# Antibody Fv substitutions against a Companilactobacillus bacteriocin immunity protein

Target, the immunity protein or a domain of it: MNEVISSVNTLLGEFNSTFSDSAIEMEIKKKISKAYISINKLESTKEKYNEIPHALIPLDDFLMQAAVSKKYHFSPEQDRIIKEYKHAYSKSHSGSLGAVLNAAALFHP

Starting Fv: VH: QVQLVQSGAEVKKPGSSVKVSCKASGGTFRLSTISWVRQAPGQGLEWMGGIRIINGTTNYAQKFQGRVTITADESTSTAYMELSSLRSEDTAVYYCAREFILRNAFDFWGQGTLVTVSS VL: DIVMTQSPDSLAVSLGERATINCKSSQSLFSDLNEQDLLAWYQQKPGQPPKLLIYWASFRDSGVPDRFSGSGSGTDFTLTISSLQAEDVAVYYCQQNVQLPSTFGQGTKVEIK

In silico complex, binder last:
């Protein structure tokens, strides 16, 4: 559980660092910040671990919309990071939420 | 798991320079801002400046502008602070502190480096 | 520069009693990007570096006992120790990190009465 939480936090920080200051990039950074604090404001390792899927949904929904509408073109680095945090989560979690995150990865080149 | 280890205490003469190192281990050095904060004997904390590791951007408090230089070497995960034209008022403990890019707070601190400036 | 003013400068509290430290900033500490007040609290024991207690005004750092709590917004902030323990004797600092240069309060020394 701690390894997954640490991996997700590192990937969110890495992801944040790839964006500049355009309007859509600022929106993405806000979603990253919200996901980070939703997980890390919780006190126990178990609570943080269980929050990861709920914290990532608003971010992933926004990213999917931006890609499908072509409002933003993700770099290969950004695509890699998205795949990695979804892999870190889906390996540790089972069920419909993990399947949703994995399905979103199929829409990136 | 994140640990910051600083170089050892130094005794310096007025007018000289000092360079303090801060080696980071554990965590994500690249995703950090490393700041330098000093504390004179019996006094509070004073931010001197910092460096954002990912792009090398430095910022300095106006009080130290022109005398302080902050650098980093990502290959060794080490940040450096050099303070020039030392005076007795620069006698202090110098801390490095890490800020994770998503947190905006100094979550890990080095052990401190005492710099004594005396003739 | 944002001036950070703590009160009191020192306080003596009996073991098990509540300690309250106030911090006031000269400007709002609210960050539009983070949608939080970027105010941190640190504990410094003699001969030791500062240790982060609270970030974003109210969120405890990992491993910080729940007797420590932060509250407030905008320009007025409070650190509360609900039941003072012997190991809580220290100097406490508030810090803003919304604007460069980052600035600290002058510190509050907490002692056992």
């Amino acid at each position: 559980m701690n390894e997954v939480i640490s991996s997700v936090n590192t990937l969110l920080g890495e992801f944040n660092s790839t964006f500049s200051d355009s309007a859509i990039e600022m929106e993405i950074k806000k979603k990253i910040s919200k996901a980070y604090i939703s997980i890390n404001k919780l006190e126990s390792t178990k609570e943080k671990y269980n929050e990861i899927p709920h914290a990532l949904i608003p971010l992933d929904d926004f990213l999917m919309q931006a890609a499908v509408s072509k409002k933003y073109h993700f770099s290969p680095e950004q695509d890699r990071i998205i795949k990695e945090y979804k892999h870190a989560y889906s390996k540790s979690h089972s069920g419909s939420l993990g399947a949703v995150l994995n399905a979103a990865a199929l829409f990136h080149p | 798991q994140v640990q910051l280890v600083q170089s050892g205490a130094e005794v310096k003469k007025p007018g000289s320079s000092v360079k303090v190192s801060c080696k980071a281990s554990g965590g994500t050095f690249r995703l950090s801002t490393i700041s330098w904060v000093r504390q004179a004997p019996g006094q509070g904390l004073e931010w001197m400046g910092g460096i954002r590791i990912i792009n090398g951007t430095t910022n300095y408090a106006q009080k130290f502008q022109g005398r302080v230089t902050i650098t980093a070497d990502e290959s060794t995960s080490t940040a450096y602070m050099e303070l020039s034209s030392l005076r007795s008022e620069d006698t202090a403990v110098y801390y490095c502190a890490r800020e994770f890019i998503l947190r905006n707070a100094f979550d890990f601190w080095g052990q401190g480096t005492l710099v004594t400036v005396s003739s | 520069d944002i001036v950070m003013t703590q009160s009191p400068d020192s306080l003596a509290v009996s073991l098990g009693e509540r300690a309250t430290i106030n911090c006031k900033s000269s400007q709002s500490l609210f960050s539009d990007l983070n949608e939080q007040d970027l105010l941190a609290w640190y504990q410094q024991k003699p001969g030791q570096p500062p240790k982060l207690l609270i970030y974003w005004a109210s969120f405890r750092d990992s491993g910080v006992p729940d007797r420590f709590s932060g509250s407030g917004s905008g320009t007025d902030f409070t650190l509360t120790i609900s039941s003072l323990q012997a190991e809580d004797v220290a100097v406490y600092y508030c810090q803003q990190n919304v604007q460069l240069p980052s600035t600290f309060g002058q510190g509050t020394k907490v002692e056992i009465k």

The site is largely helical. Initially, the heavy chain meets a patch around target Gly13, Glu14 and Tyr36, while the light chain lies along target Lys29 to Glu43. Numbering is sequential along each chain; binder residues are labelled heavy or light, and all others belong to the target.

All structures are computed, and every statement about binding is a prediction from a modelled interface, not a measurement. Each mutant is made from and compared with the reference, the best design so far.

## Light Glu35→Asp

The mutant ranks about level with the reference and is not kept. In CDR-L1, the shorter acid only grazes Lys34, where glutamate forms a salt bridge. That bridge appears to matter little by itself.

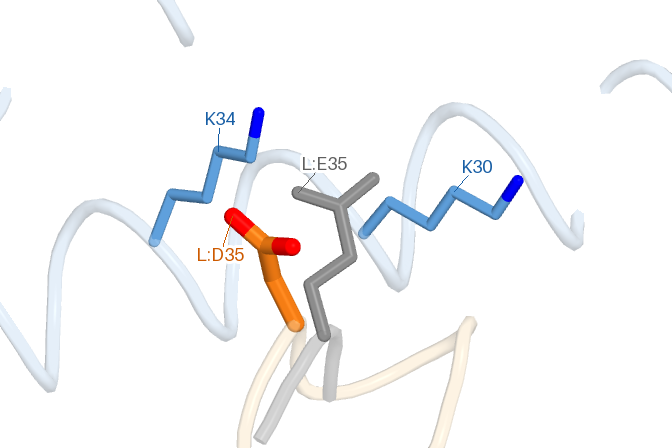
Light Glu35→Asp near Lys30 and Lys34, with the old side chain gray, the new orange and target residues blue. Each close-up shows one of several predicted models, with close polar atoms joined by dashes; some don't hold up in repeat predictions, and the text doesn't count them.

## Heavy Leu102→Ser, light Trp56→Glu

This pair ranks far lower, and the model cannot place it reliably. In the reference, heavy Leu102 of CDR-H3 nestles among Leu12, Gly13, Asn16, Ile32 and Tyr36, while light Trp56 of CDR-L2 covers Ile37. Polar replacements probably suit these largely nonpolar surfaces poorly.

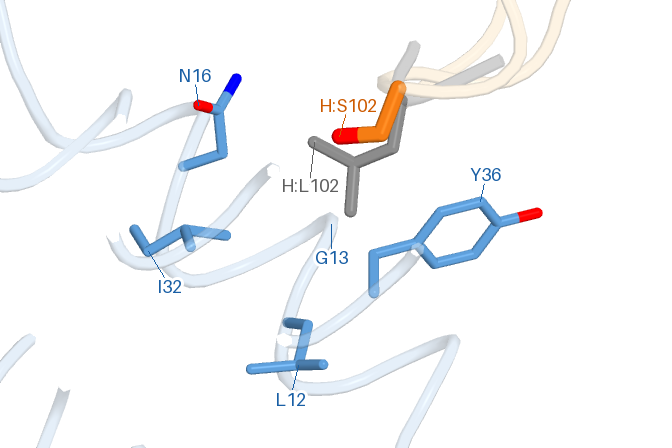
Heavy Leu102→Ser, overlaid on the earlier pose, among Leu12, Gly13, Asn16, Ile32 and Tyr36.

## Heavy Leu31→Ile, heavy Arg103→Gly

By the model, this mutant is less likely to bind. Leucine in CDR-H1 spans Thr10, Gly13 and Glu14, but isoleucine retains only Glu14. Glycine gives up a faint contact with Tyr36 and may also loosen CDR-H3.

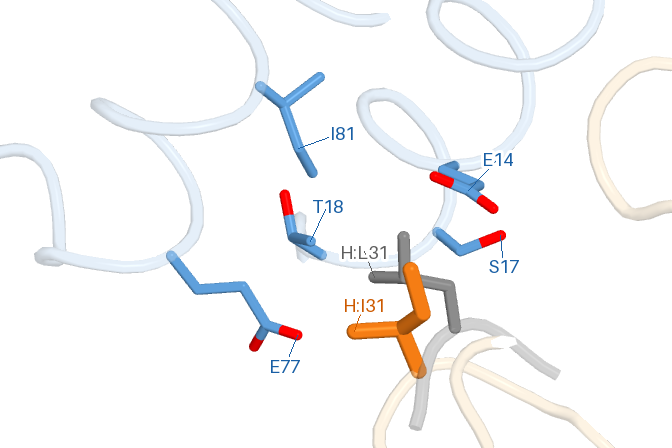
Heavy Leu31→Ile near Glu14, Ser17, Thr18 and Glu77, with the old binder overlaid on the new pose.

## Heavy Phe100→Ala

The mutant ranks higher and becomes the reference. Alanine loses the ring's contact with Tyr36, and contacts from heavy Leu31 to Thr10 and heavy Ile101 to Gly13 also go. However, hydrogen bonds appear from heavy Thr28 to Glu14, the heavy Leu31 backbone to Ser17, and heavy Arg52 to the Ser17 backbone. Removing the ring seems to let the heavy chain settle differently.

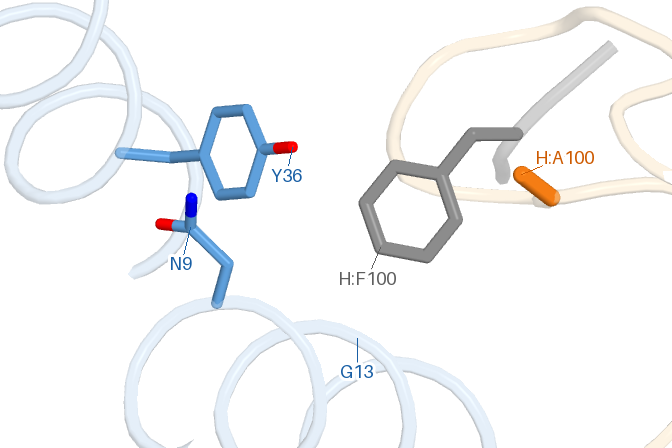
Heavy Phe100→Ala near Asn9, Gly13 and Tyr36.

## Heavy Leu102→Ala, light Asn34→Tyr

Binding is predicted to be far less likely, and no dependable pose emerges. Alanine is probably too small to fill the leucine's site between Gly13 and Tyr36. Tyrosine replaces a compact amide that hydrogen-bonds to Ser33, so either substitution could be responsible.

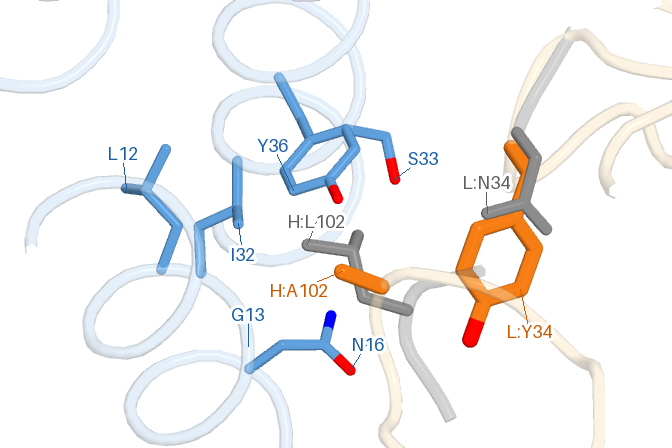
Heavy Leu102→Ala and light Asn34→Tyr, overlaid on the earlier pose, near Gly13, Ile32, Ser33 and Tyr36.

## Light Leu33→Ile, light Asn34→Asp, light Arg60→Ala

The triple mutant ranks far lower, with its placement uncertain. In the reference, these residues respectively rest against Met26, Lys29 and Lys30, hydrogen-bond to Ser33, and form a salt bridge with Glu43. Aspartate resembles asparagine in shape, but its side chain cannot normally donate a hydrogen bond.

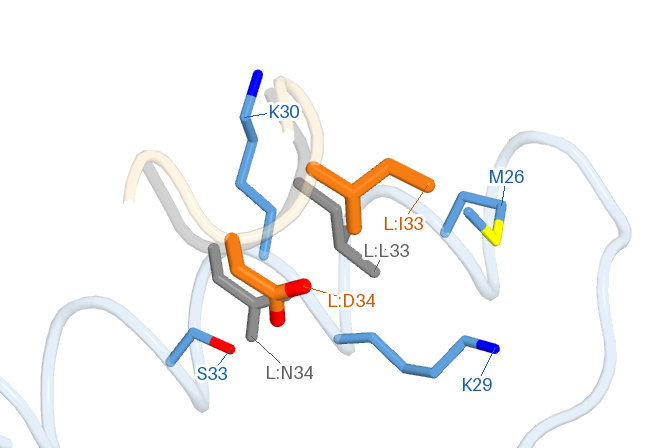
Light Leu33→Ile and light Asn34→Asp near Met26, Lys29, Lys30 and Ser33.

## Heavy Arg30→His, light Phe59→Trp

This mutant is more likely to bind, by the model, and replaces the reference. Histidine trades a salt bridge with Glu77 for a hydrogen bond. In CDR-L2, the larger indole covers Ile37 as well as Asn40 and Lys41, a plausible source of the gain. The light Arg60 bridge to Glu43 and the heavy Leu31 bond to Ser17 disappear, so neither seems essential.

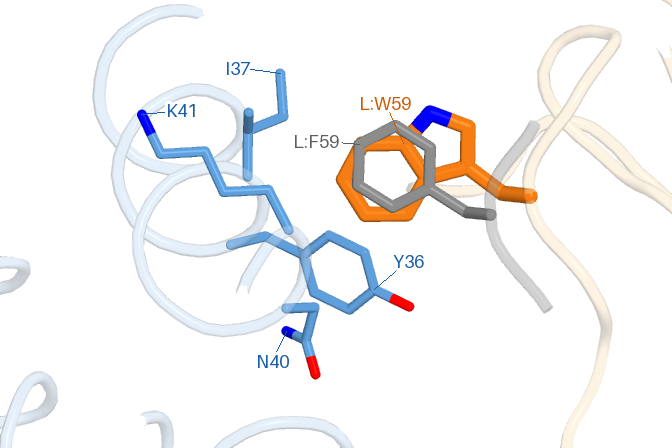
Light Phe59→Trp near Tyr36, Ile37, Asn40 and Lys41.

## Heavy Arg103→Leu

The rank is essentially unchanged, and the reference stands. Both side chains lie against Tyr36, suggesting that this contact needs hydrocarbon more than charge. Heavy Leu31 also gains contact with Glu77.

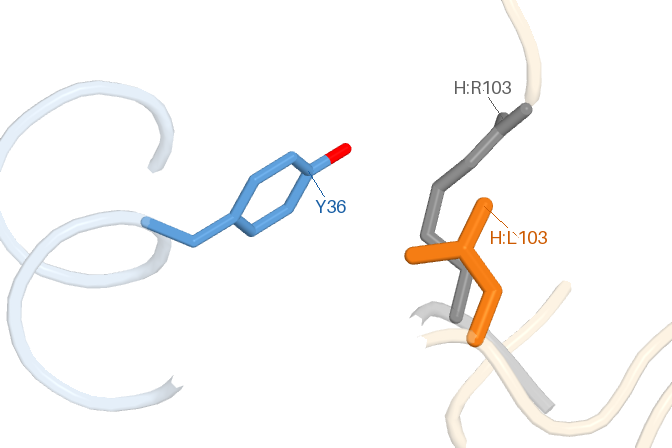
Heavy Arg103→Leu beside Tyr36.

## Heavy His30→Arg, heavy Ser32→Phe, heavy Ala100→Arg

Together these rank lower. Heavy Arg30 restores the Glu77 salt bridge, but heavy Phe32 finds no lasting partner and heavy Arg100 only brushes Thr10. The added bulk may shift CDR-H1, since heavy Thr28 loses its bond to Glu14.

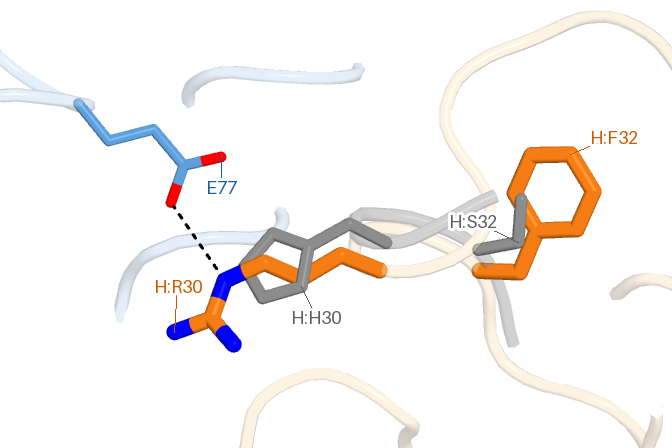
Heavy His30→Arg and heavy Ser32→Phe near Glu77.

## Heavy Leu31→Trp, light Asn34→Ser

The model finds this mutant far less likely to bind. Tryptophan extends beyond Glu14 to Thr18, Glu77 and Ile81, but serine fails to keep the Ser33 hydrogen bond. Contacts from heavy Thr28 to Glu14, heavy Leu102 to Ser33 and light Tyr55 to Tyr36 also vanish. Broader contact at one position evidently does not offset these losses.

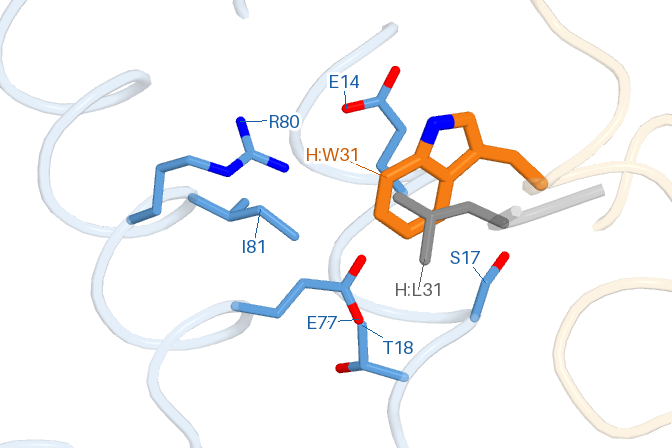
Heavy Leu31→Trp near Glu14, Thr18, Glu77 and Ile81.

## Heavy Thr28→Val, heavy Ile101→Tyr, light Asn34→Leu

The mutant falls far below the reference in rank. Valine and leucine lack the polar groups that bond to Glu14 and Ser33, respectively. Tyrosine meets Asn16 and Ser17 more fully than isoleucine, but heavy Leu102 loses Asn16 and Ile32, and light Leu33 loses Lys29.

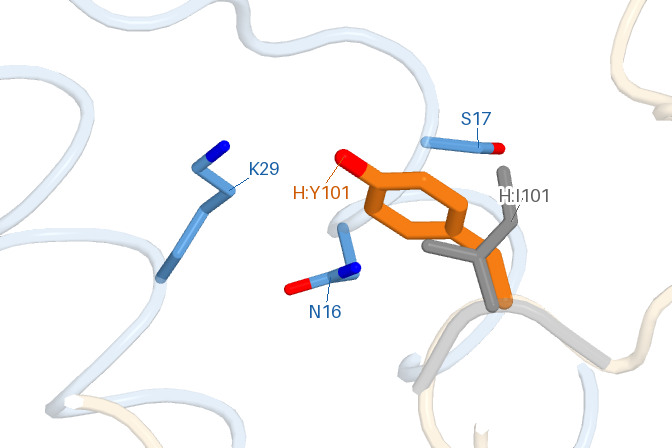
Heavy Ile101→Tyr near Asn16, Ser17 and Lys29.

## Heavy Arg52→Val, heavy Ile54→Thr, light Asp32→Glu

This combination ranks far lower. In CDR-H2, valine cannot reproduce arginine's hydrogen bonds to the backbone of Ser17 and Phe19, and threonine loses isoleucine's hold on Thr18. Either light-chain acid only skims Lys30, so the CDR-H2 losses are the likelier cause.

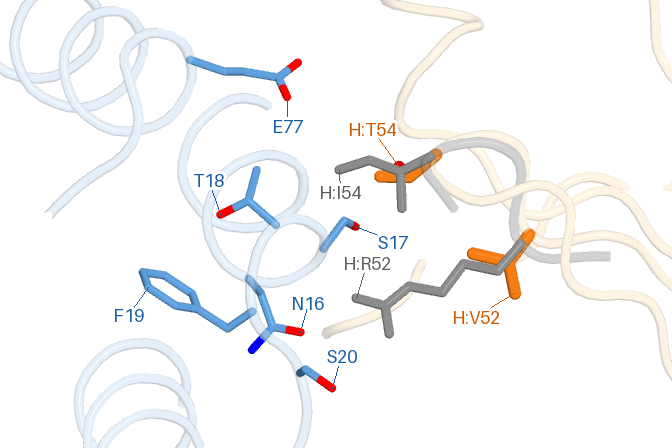
Heavy Arg52→Val and heavy Ile54→Thr near Ser17, Thr18 and Phe19.

## Heavy Arg52→Lys, heavy Leu102→Ile, light Leu33→Asp

Predicted binding is much less likely. Lysine keeps the charge but not the backbone bonds to Ser17 and Phe19, which may need arginine's reach and branched donor group. Isoleucine retains most of the leucine's contacts but loses Ser33. Aspartate largely gives up the Met26, Lys29 and Lys30 surface, despite its complementary charge.

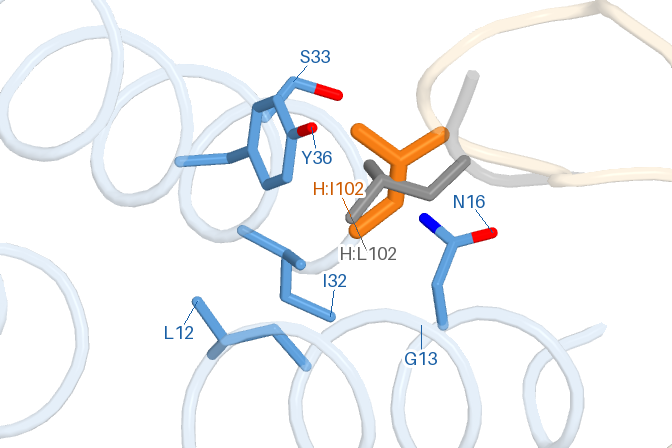
Heavy Leu102→Ile among Leu12, Gly13, Asn16, Ile32, Ser33 and Tyr36.

## Heavy His30→Arg, heavy Glu99→Leu, heavy Arg103→Leu

The mutant ranks higher and is carried forward as the reference. The Glu77 salt bridge returns, heavy Leu103 keeps the Tyr36 contact, and heavy Ile101 settles against Ser17, although heavy Leu102 loses Leu12. Heavy position 99 has no persistent target contact either way, so any effect is presumably indirect. Heavy Arg103→Leu is neutral alone, which points to the other substitutions or their combination.

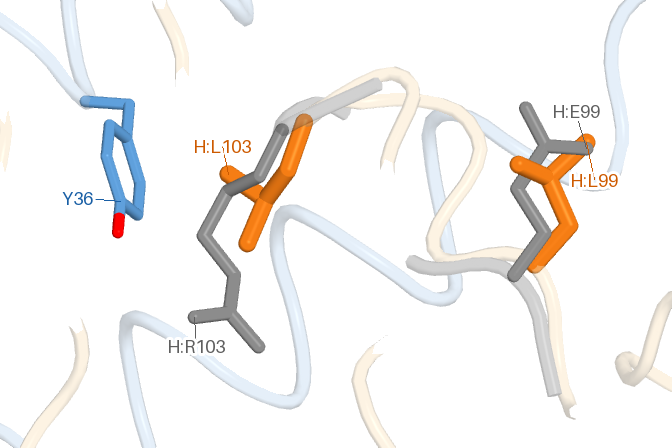
Heavy Arg103→Leu and heavy Glu99→Leu near Tyr36.

## Heavy Ala100→Arg, heavy Ile101→Leu

By the model, binding is about as likely as before, so neither substitution is kept. Arginine only grazes Asn9, and leucine takes over the Ser17 contact. Heavy Leu31 regains its backbone bond to Ser17 and heavy Leu102 regains Leu12, without evident benefit. A long side chain is thus tolerated at heavy position 100 in this setting.

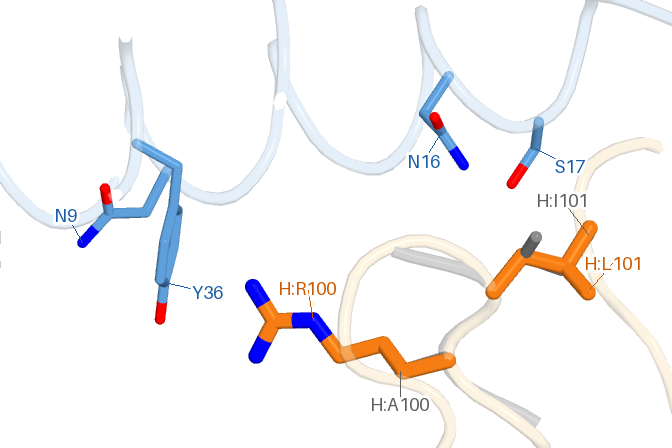
Heavy Ile101→Leu and heavy Ala100→Arg near Asn9, Asn16, Ser17 and Tyr36.

## Heavy Ile101→Phe, light Trp59→Phe

This pair ranks lower. Heavy Phe101 makes only glancing contact with Asn16 and Ser17, while light Phe59 still reaches Ile37, Asn40 and Lys41. Elsewhere, heavy Leu31 replaces heavy Ile54 against Thr18, and the light Glu35 bridge to Lys34 and light Tyr55 bond to Tyr36 break. These scattered changes implicate neither substitution alone.

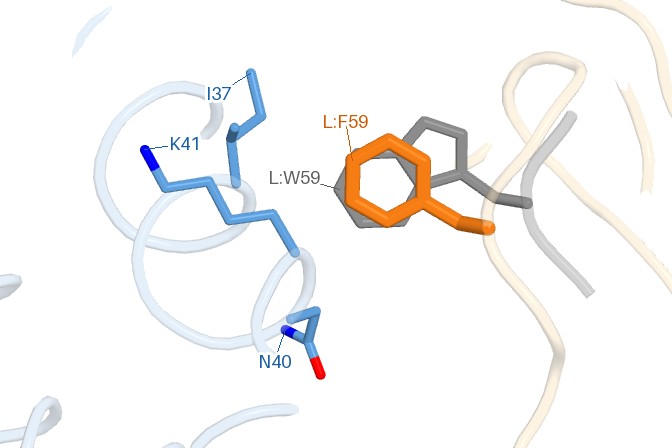
Light Trp59→Phe near Ile37, Asn40 and Lys41.

## Heavy Arg52→Gly, heavy Ile54→Gln, heavy Leu102→Ile

The mutant ranks far lower. Glycine removes the backbone bonds to Ser17 and Phe19, and glutamine scarcely reaches Thr18. Isoleucine keeps Ile32 and Tyr36 but loses Gly13, Asn16 and Ser33. Light Glu35 and light Gln36 also lose Lys34 and Ile37, suggesting that the disturbance spreads across both chains.

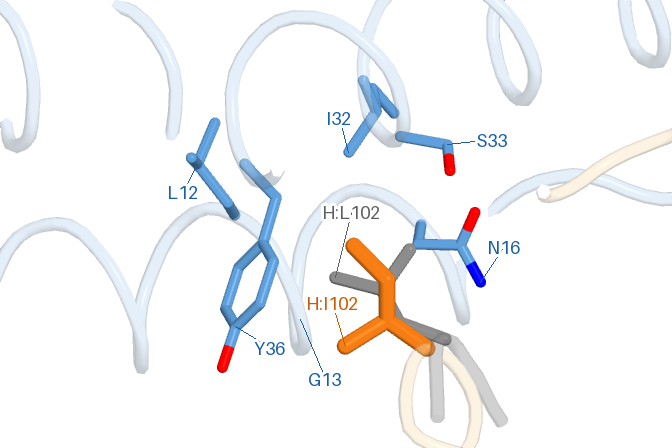
Heavy Leu102→Ile near Gly13, Asn16, Ile32, Ser33 and Tyr36.

## The resulting design

The best design carries heavy Glu99→Leu, heavy Phe100→Ala, heavy Arg103→Leu and light Phe59→Trp. It ranks far higher than the start, and its interface is predicted with confidence.

Final Fv: VH: QVQLVQSGAEVKKPGSSVKVSCKASGGTFRLSTISWVRQAPGQGLEWMGGIRIINGTTNYAQKFQGRVTITADESTSTAYMELSSLRSEDTAVYYCARLAILLNAFDFWGQGTLVTVSS VL: DIVMTQSPDSLAVSLGERATINCKSSQSLFSDLNEQDLLAWYQQKPGQPPKLLIYWASWRDSGVPDRFSGSGSGTDFTLTISSLQAEDVAVYYCQQNVQLPSTFGQGTKVEIK

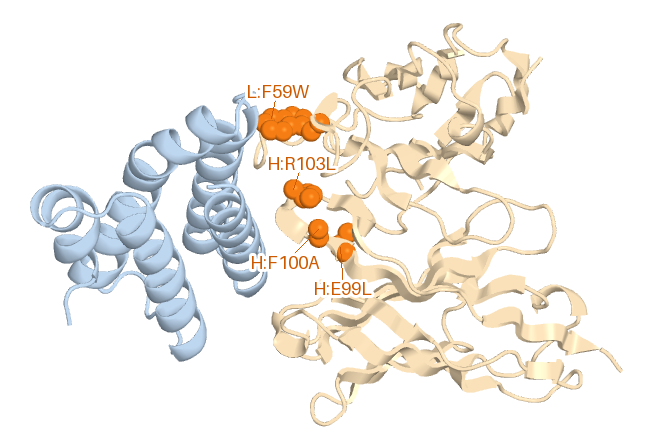
The final complex, with the target pale blue, the binder pale orange and side chains that differ from the start as orange spheres.

## What the target wants from a binder

The predictions favor a nonpolar center flanked by well-placed hydrogen bonds. Heavy Leu102 fills the site between Gly13, Ile32 and Tyr36. Heavy Arg52 bonds to the backbone of Ser17 and Phe19, light Asn34 bonds to Ser33, and light Leu33 covers Met26 and the neighboring lysines. Every mutant altering one of these binder residues ranks far lower, although each also carries other substitutions.

Around them, the model favors aromatic cover from Tyr36 to Lys41, supplied by light Tyr55, light Trp56 and light Trp59. It also favors polar partners for Glu14 and Glu77 at heavy positions 28 and 30, and aliphatic side chains at heavy positions 31, 54 and 101. Heavy position 103 accepts leucine or arginine, and the salt bridges to Lys34 and Glu43 appear dispensable.

The predictions argue against phenylalanine at heavy position 100, where alanine alone raises the rank. They also discourage small or polar replacements for the central leucine, and added bulk that comes at the expense of existing hydrogen bonds.